Biochemist: A phenylalanine in a loop, offering an aromatic ring for a partner to cover, stands out at this site on the mitochondrial ATP synthase subunit delta from Saccharomycetales.

The target sequence is: MDYNALSTIARSTAFVARRSLATEAPAASSALKLSFSLPFQTLYNDAEVSQVNIPAATGVMGVLVNHVPTVEELKPGVITIIENQGKSSTFFINGGFATVQPNSKLSITAIEAFPLDSFDSNEIKAQITEAQKDLTSQDQEVAAEASIKLELLQALESVAK

The starting design, a minibinder of 79 residues, is: DRARRRLARAIEYFAIGLEFLLFIKEEAFEEELEEIRERYERVAEALIAEGAEEEAEELRRFFRRAVERVRREFERRLQ

That phenylalanine is the target's F40. Where does the binder sit relative to it?

Structural biologist: The starting design has no reliable placement on the target. All the structures and binding effects we discuss come from computation rather than measurement.

Biochemist: The first trial puts I24E in the binder's loop. What would you anticipate for binding?

Structural biologist: A predicted decline. A hydrophobic side chain becomes a charged one, but neither version can be placed with confidence, so there are no contacts to explain the result. I24 stays.

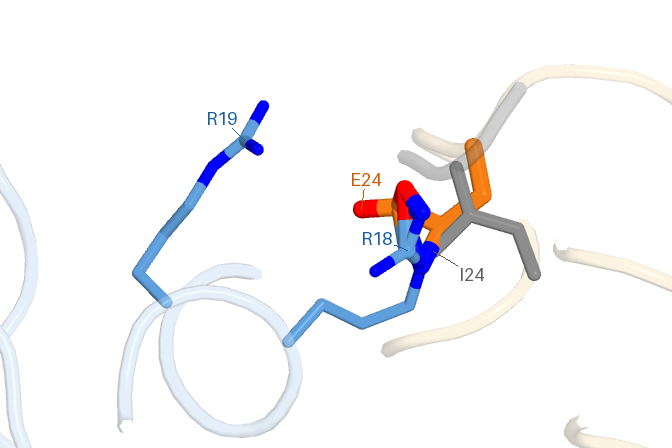
I24E near target R18 and R19, with the old binder laid onto the new pose; the old side chain is gray, the new one orange and target residues blue. Dashes in these pictures mark polar contacts in a single prediction; the text counts only contacts that most of the models share.

Biochemist: How does R77N, in the binder's third helix, change affinity?

Structural biologist: It probably leaves the predicted affinity unchanged. A long, positive side chain becomes short and neutral, and the binding position is uncertain with either. The mutation is not kept.

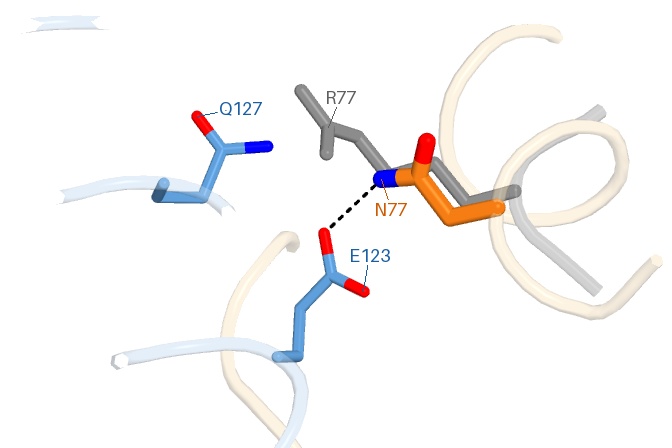
R77N with target E123 and Q127.

Biochemist: Is R77K a stronger binder than the best design so far?

Structural biologist: No, it is computed to be equivalent. Lysine preserves the positive charge, and the binder still has no settled position. We continue from the starting design.

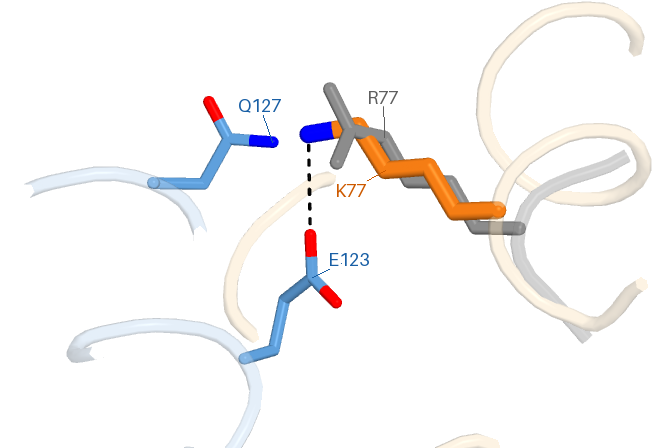
R77K with target E123 and Q127.

Biochemist: Does Y13V, in the first helix, tend to improve or spoil binding?

Structural biologist: It improves predicted binding greatly. The binder now takes up a well-defined position, with its V13 against target P39, F40 and I111. I infer that a compact, nonpolar side chain fits this hydrophobic patch, whereas tyrosine's large ring and hydroxyl keep the helix from settling there. Y13V is carried forward.

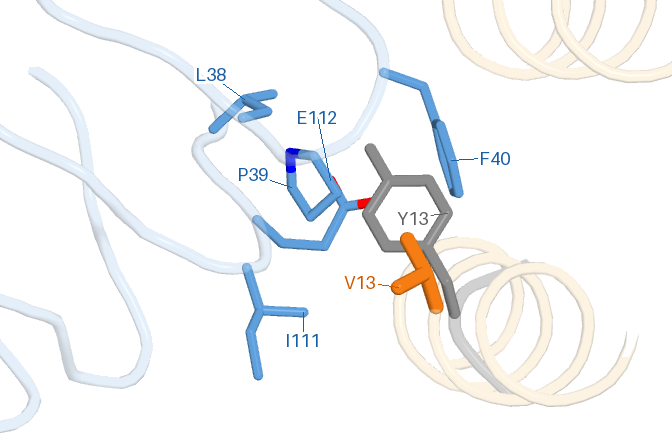
Y13V with target P39, F40 and I111.

Biochemist: With V13 in place, does I24E make a worse binder than the best design so far?

Structural biologist: Yes, it is predicted to bind far worse. The binder's I24 rests against target S118 and F119, and with glutamate the whole binder loses its defined placement. Burying a carboxylate beside an aromatic ring probably means shedding water with little in return. I24 is retained.

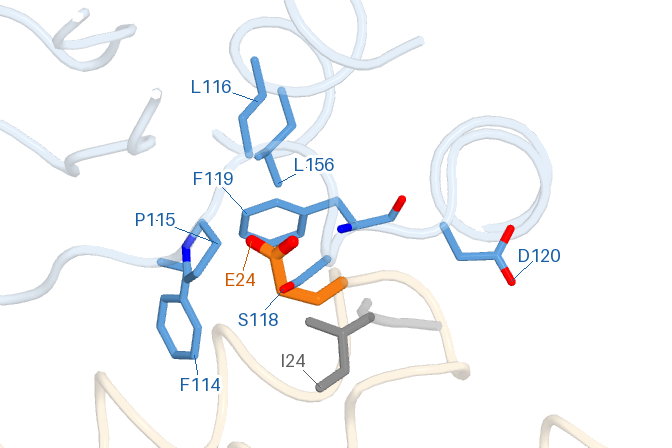
I24E near target F114, S118 and F119, with the variant laid onto the earlier design's pose.

Biochemist: Does R9Q, in the first helix, enhance binding?

Structural biologist: No, it reduces modelled binding. The binder's R9 only grazes target P39 and I111, and the shorter, neutral glutamine just brushes P39 and F40. Such marginal contacts don't explain the decline. The mutation is dropped.

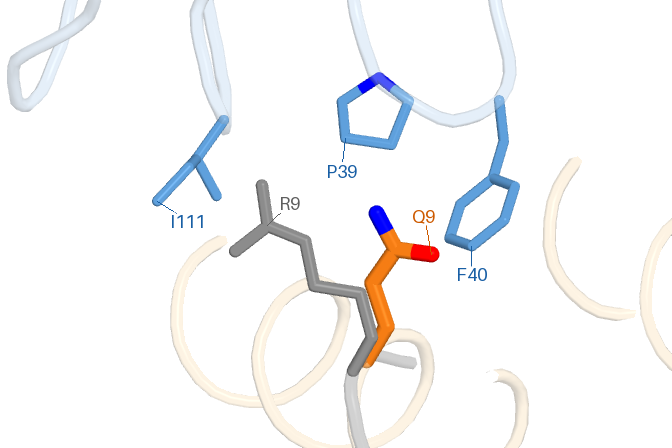
R9Q with target P39, F40 and I111.

Biochemist: What outcome would you expect from E32W, in the second helix?

Structural biologist: A decline in predicted binding. The binder's E32 lies against target F114 and hydrogen-bonds to S118. Tryptophan still meets F114 and adds P115, but gives up the hydrogen bond. The extra nonpolar contact apparently fails to make up for losing a good acceptor beside that serine. E32 stays.

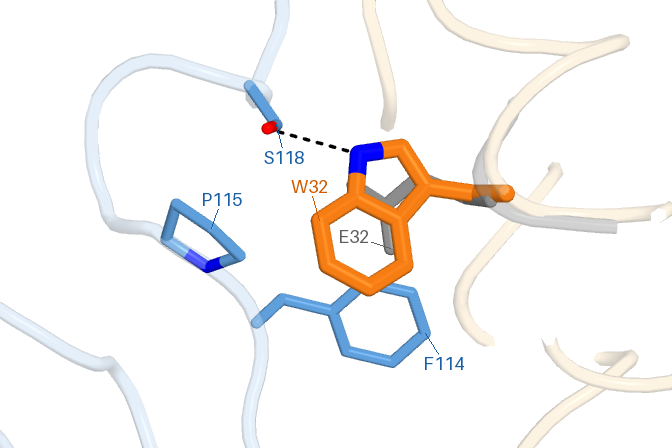
E32W with target F114, P115 and S118.

Biochemist: What does I24F do to affinity?

Structural biologist: It probably raises it, according to the prediction. Phenylalanine keeps the loop's contacts with target S118 and F119 and also reaches F114. Its ring plausibly bridges the target's aromatic side chains better than isoleucine can, and a preference for nonpolar surface here also fits the result with glutamate. I24F joins Y13V in the best design so far.

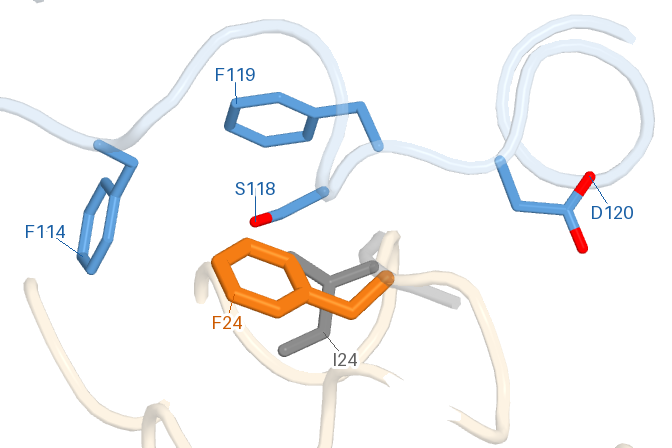
I24F with target F114, S118 and F119.

Biochemist: Is the A28S variant, changed in the second helix, stronger than that design?

Structural biologist: No, the two are predicted to be equivalent. Both alanine and serine sit against target S118, and the added hydroxyl makes no hydrogen bond to the target. Either small side chain seems to fit, and A28 remains.

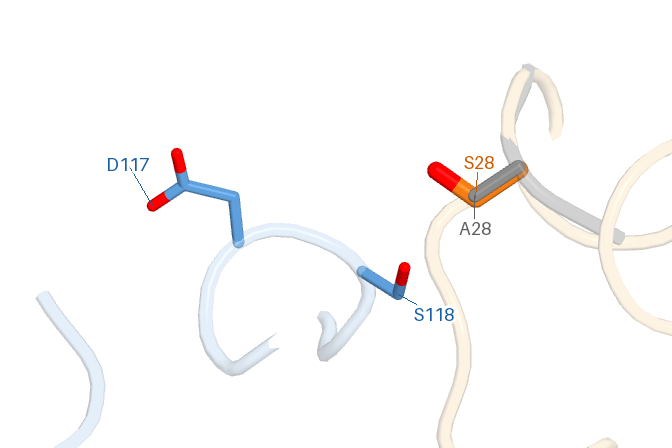
A28S with target D117 and S118.

Biochemist: Does F23L, at the end of the first helix, help or spoil binding?

Structural biologist: It is expected to help. The binder's F23 contacts target F119, Q127, K149 and L153. Leucine keeps all but K149, and the main-chain hydrogen bond with target D120 survives. A smaller, more adaptable hydrophobic side chain may fit more comfortably against the target's helices, though the contacts alone don't establish that. F23L is carried forward.

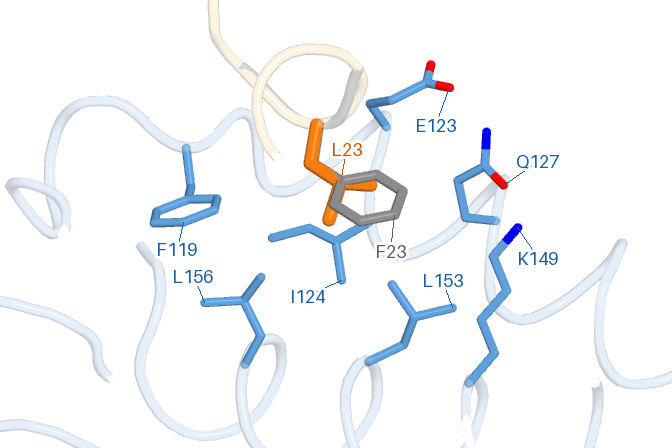
F23L with target F119, Q127, K149 and L153.

Biochemist: Is the binder worse after R9F?

Structural biologist: No, it is predicted to bind about the same. Where arginine skims target P39 and F40, phenylalanine lies firmly against them. Elsewhere, however, binder F20 loses contact with target N94, so the gain and loss may cancel. The best design so far is unchanged.

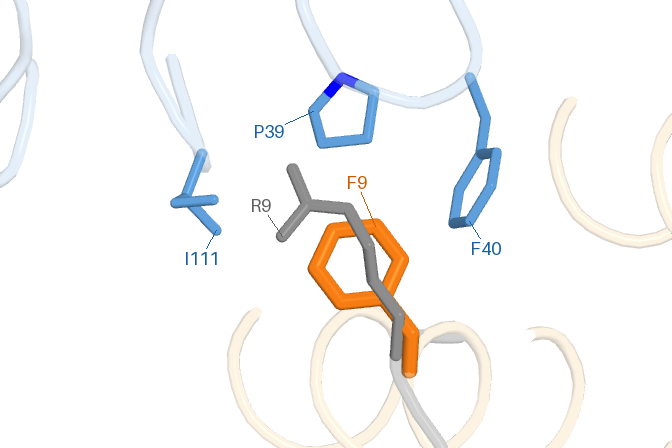
R9F with target P39, F40 and I111.

Biochemist: Does combining R9F, I16S, E31R and F63W enhance binding?

Structural biologist: Yes, it enhances computed binding. In the binder's first helix, F9 covers target P39, F40 and I111, replacing arginine's glancing contact. Binder I16 only brushes target I111 and E112, whereas S16 hydrogen-bonds to E112, a natural partner for a hydroxyl. In the second helix, binder E31 has no lasting contact, but R31 hydrogen-bonds to target S118. Position 63, in the third helix, has no steady contact with either ring.

Elsewhere, binder F20 gains contact with target E112, and binder E32 regains a hydrogen bond to target S118. Binder V13 loses target P39, and binder R39 loses its salt bridge to target E112. The new hydrogen bonds may contribute, but no single mutation can take the credit, and R9F alone makes little difference. All four are carried forward.

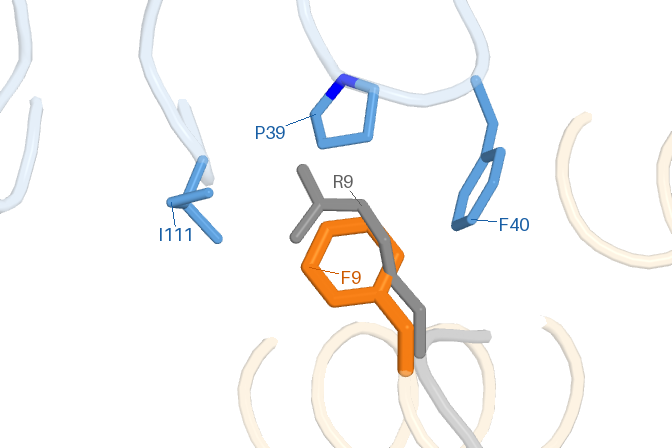
R9F in the combined variant, with target P39, F40 and I111.

Biochemist: If the binder's loop carries K25R, what do you anticipate?

Structural biologist: Essentially no change in predicted binding. Both residues hydrogen-bond to the backbone of target D117, pair main chain to main chain with S118, and lie against F119 and D120. Arginine loses some packing with S118, but the hydrogen bonding seems to work with either long, basic residue. K25 stays.

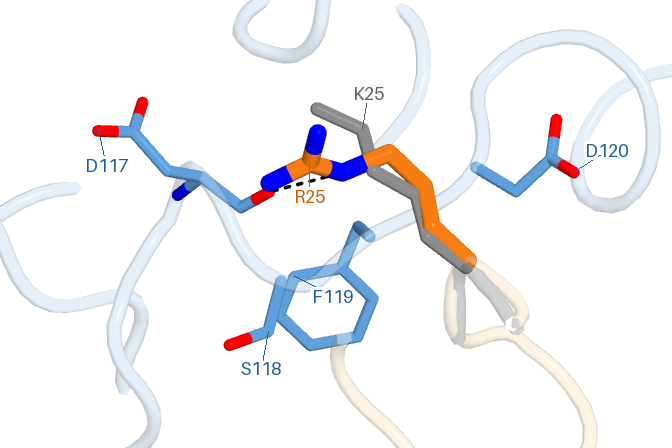
K25R with target D117, S118, F119 and D120.

Biochemist: How do F9L, L23A, F24N and E32N together change affinity?

Structural biologist: They are predicted to lower it sharply. At binder position 9, leucine keeps target F40 but loses P39 and I111. Alanine at 23 retains target F119 and the backbone bond to D120, but trades Q127 and L153 for I124. Asparagine at 24 keeps only target S118, leaving F114 and F119. Asparagine at 32 still hydrogen-bonds to target S118 but loses P115.

The effects spread: binder F20 exchanges target E112 for L156, and binder R31 and R42 lose their hydrogen bonds to target S118 and the F40 backbone, respectively. Binder E19 gains contact and a salt bridge with target K149. Lost hydrophobic packing is a likely cause of the decline, though the blame can't be divided among the mutations. None is kept.

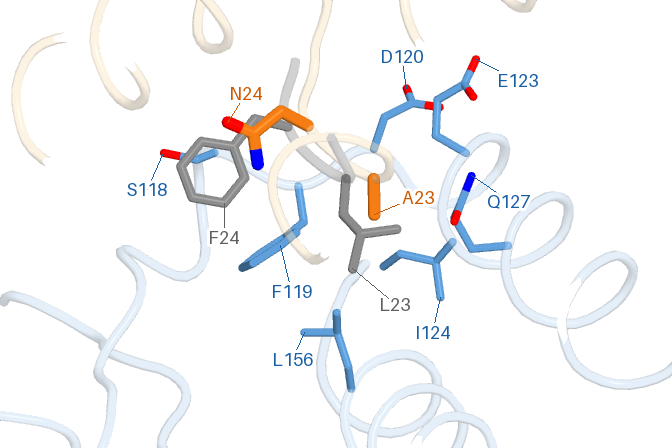
L23A and F24N with target S118, F119, D120, I124 and Q127.

Biochemist: Is L23K stronger than the best design so far?

Structural biologist: No, it is modelled as equivalent. Lysine keeps target F119, L153 and the backbone bond to D120, exchanging Q127 for L156, while binder L22 gains a backbone hydrogen bond to target Q127. Lysine's hydrocarbon stem presumably stands in for leucine. L23 remains.

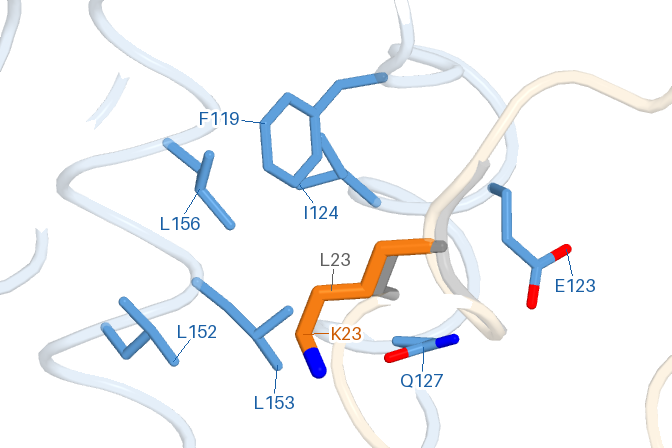
L23K with target F119, Q127, L153 and L156.

Biochemist: Does R39L, in the binder's second helix, tend to improve binding or spoil it?

Structural biologist: It seems to do neither in the prediction. Arginine lies along target F40 and Q41 and hydrogen-bonds to Q41. Leucine keeps only the packing against Q41, and binder R42 loses its bond to the backbone of target F40. The contacts don't explain why those losses cost so little. R39 stays.

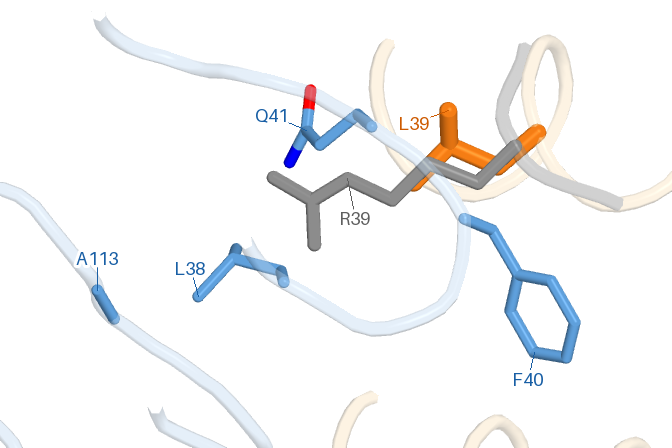
R39L with target F40 and Q41.

Biochemist: Which design comes out best overall?

Structural biologist: The one carrying R9F, Y13V, I16S, F23L, I24F, E31R and F63W. It is predicted to bind far better than the start, with a confidently modelled interface.

Its sequence is: DRARRRLAFAIEVFASGLEFLLLFKEEAFERELEEIRERYERVAEALIAEGAEEEAEELRRFWRRAVERVRREFERRLQ

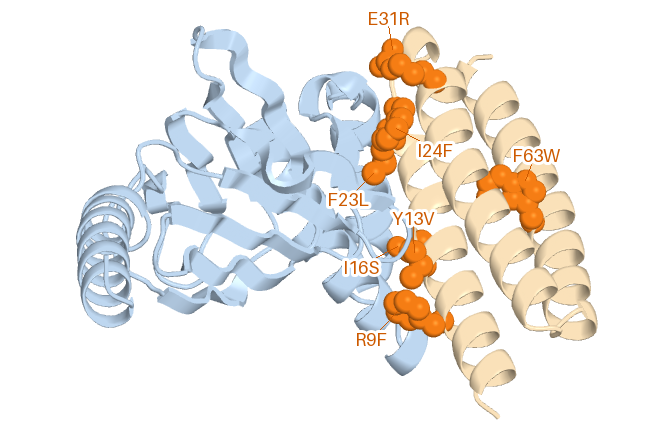
The whole final complex, with the target pale blue, the binder pale orange and side chains that differ from the start as orange spheres.

Biochemist: So what does this target want from a binder?

Structural biologist: The predictions favor covering two hydrophobic patches with side chains of the appropriate size. Around target F40 sit binder F9, A10, V13, F14 and V43, and the clearest preference is for compact valine at 13. Around target F114 and F119 sit binder F20, L23 and F24. There the predictions favor an aromatic ring at 24 and a flexible aliphatic chain at 23, which leucine or lysine can supply.

Polar contacts border these patches. The backbones of binder L23 and K25 pair with target D120 and S118, and a long, basic residue at 25 reaches the backbone of target D117. The favored design also offers S16 to target E112, and R31 and E32 to target S118, although S16 and R31 are supported only as part of a group. Binder positions 28 and 39 tolerate the changes tried. Binder R77 forms a salt bridge with target E123, but its value is unclear because it is varied only before the binder has a defined position.

The predictions argue against tyrosine at binder position 13, glutamate at 24, glutamine at 9 and tryptophan at 32, and against shrinking the side chains at 9, 23, 24 and 32 all at once.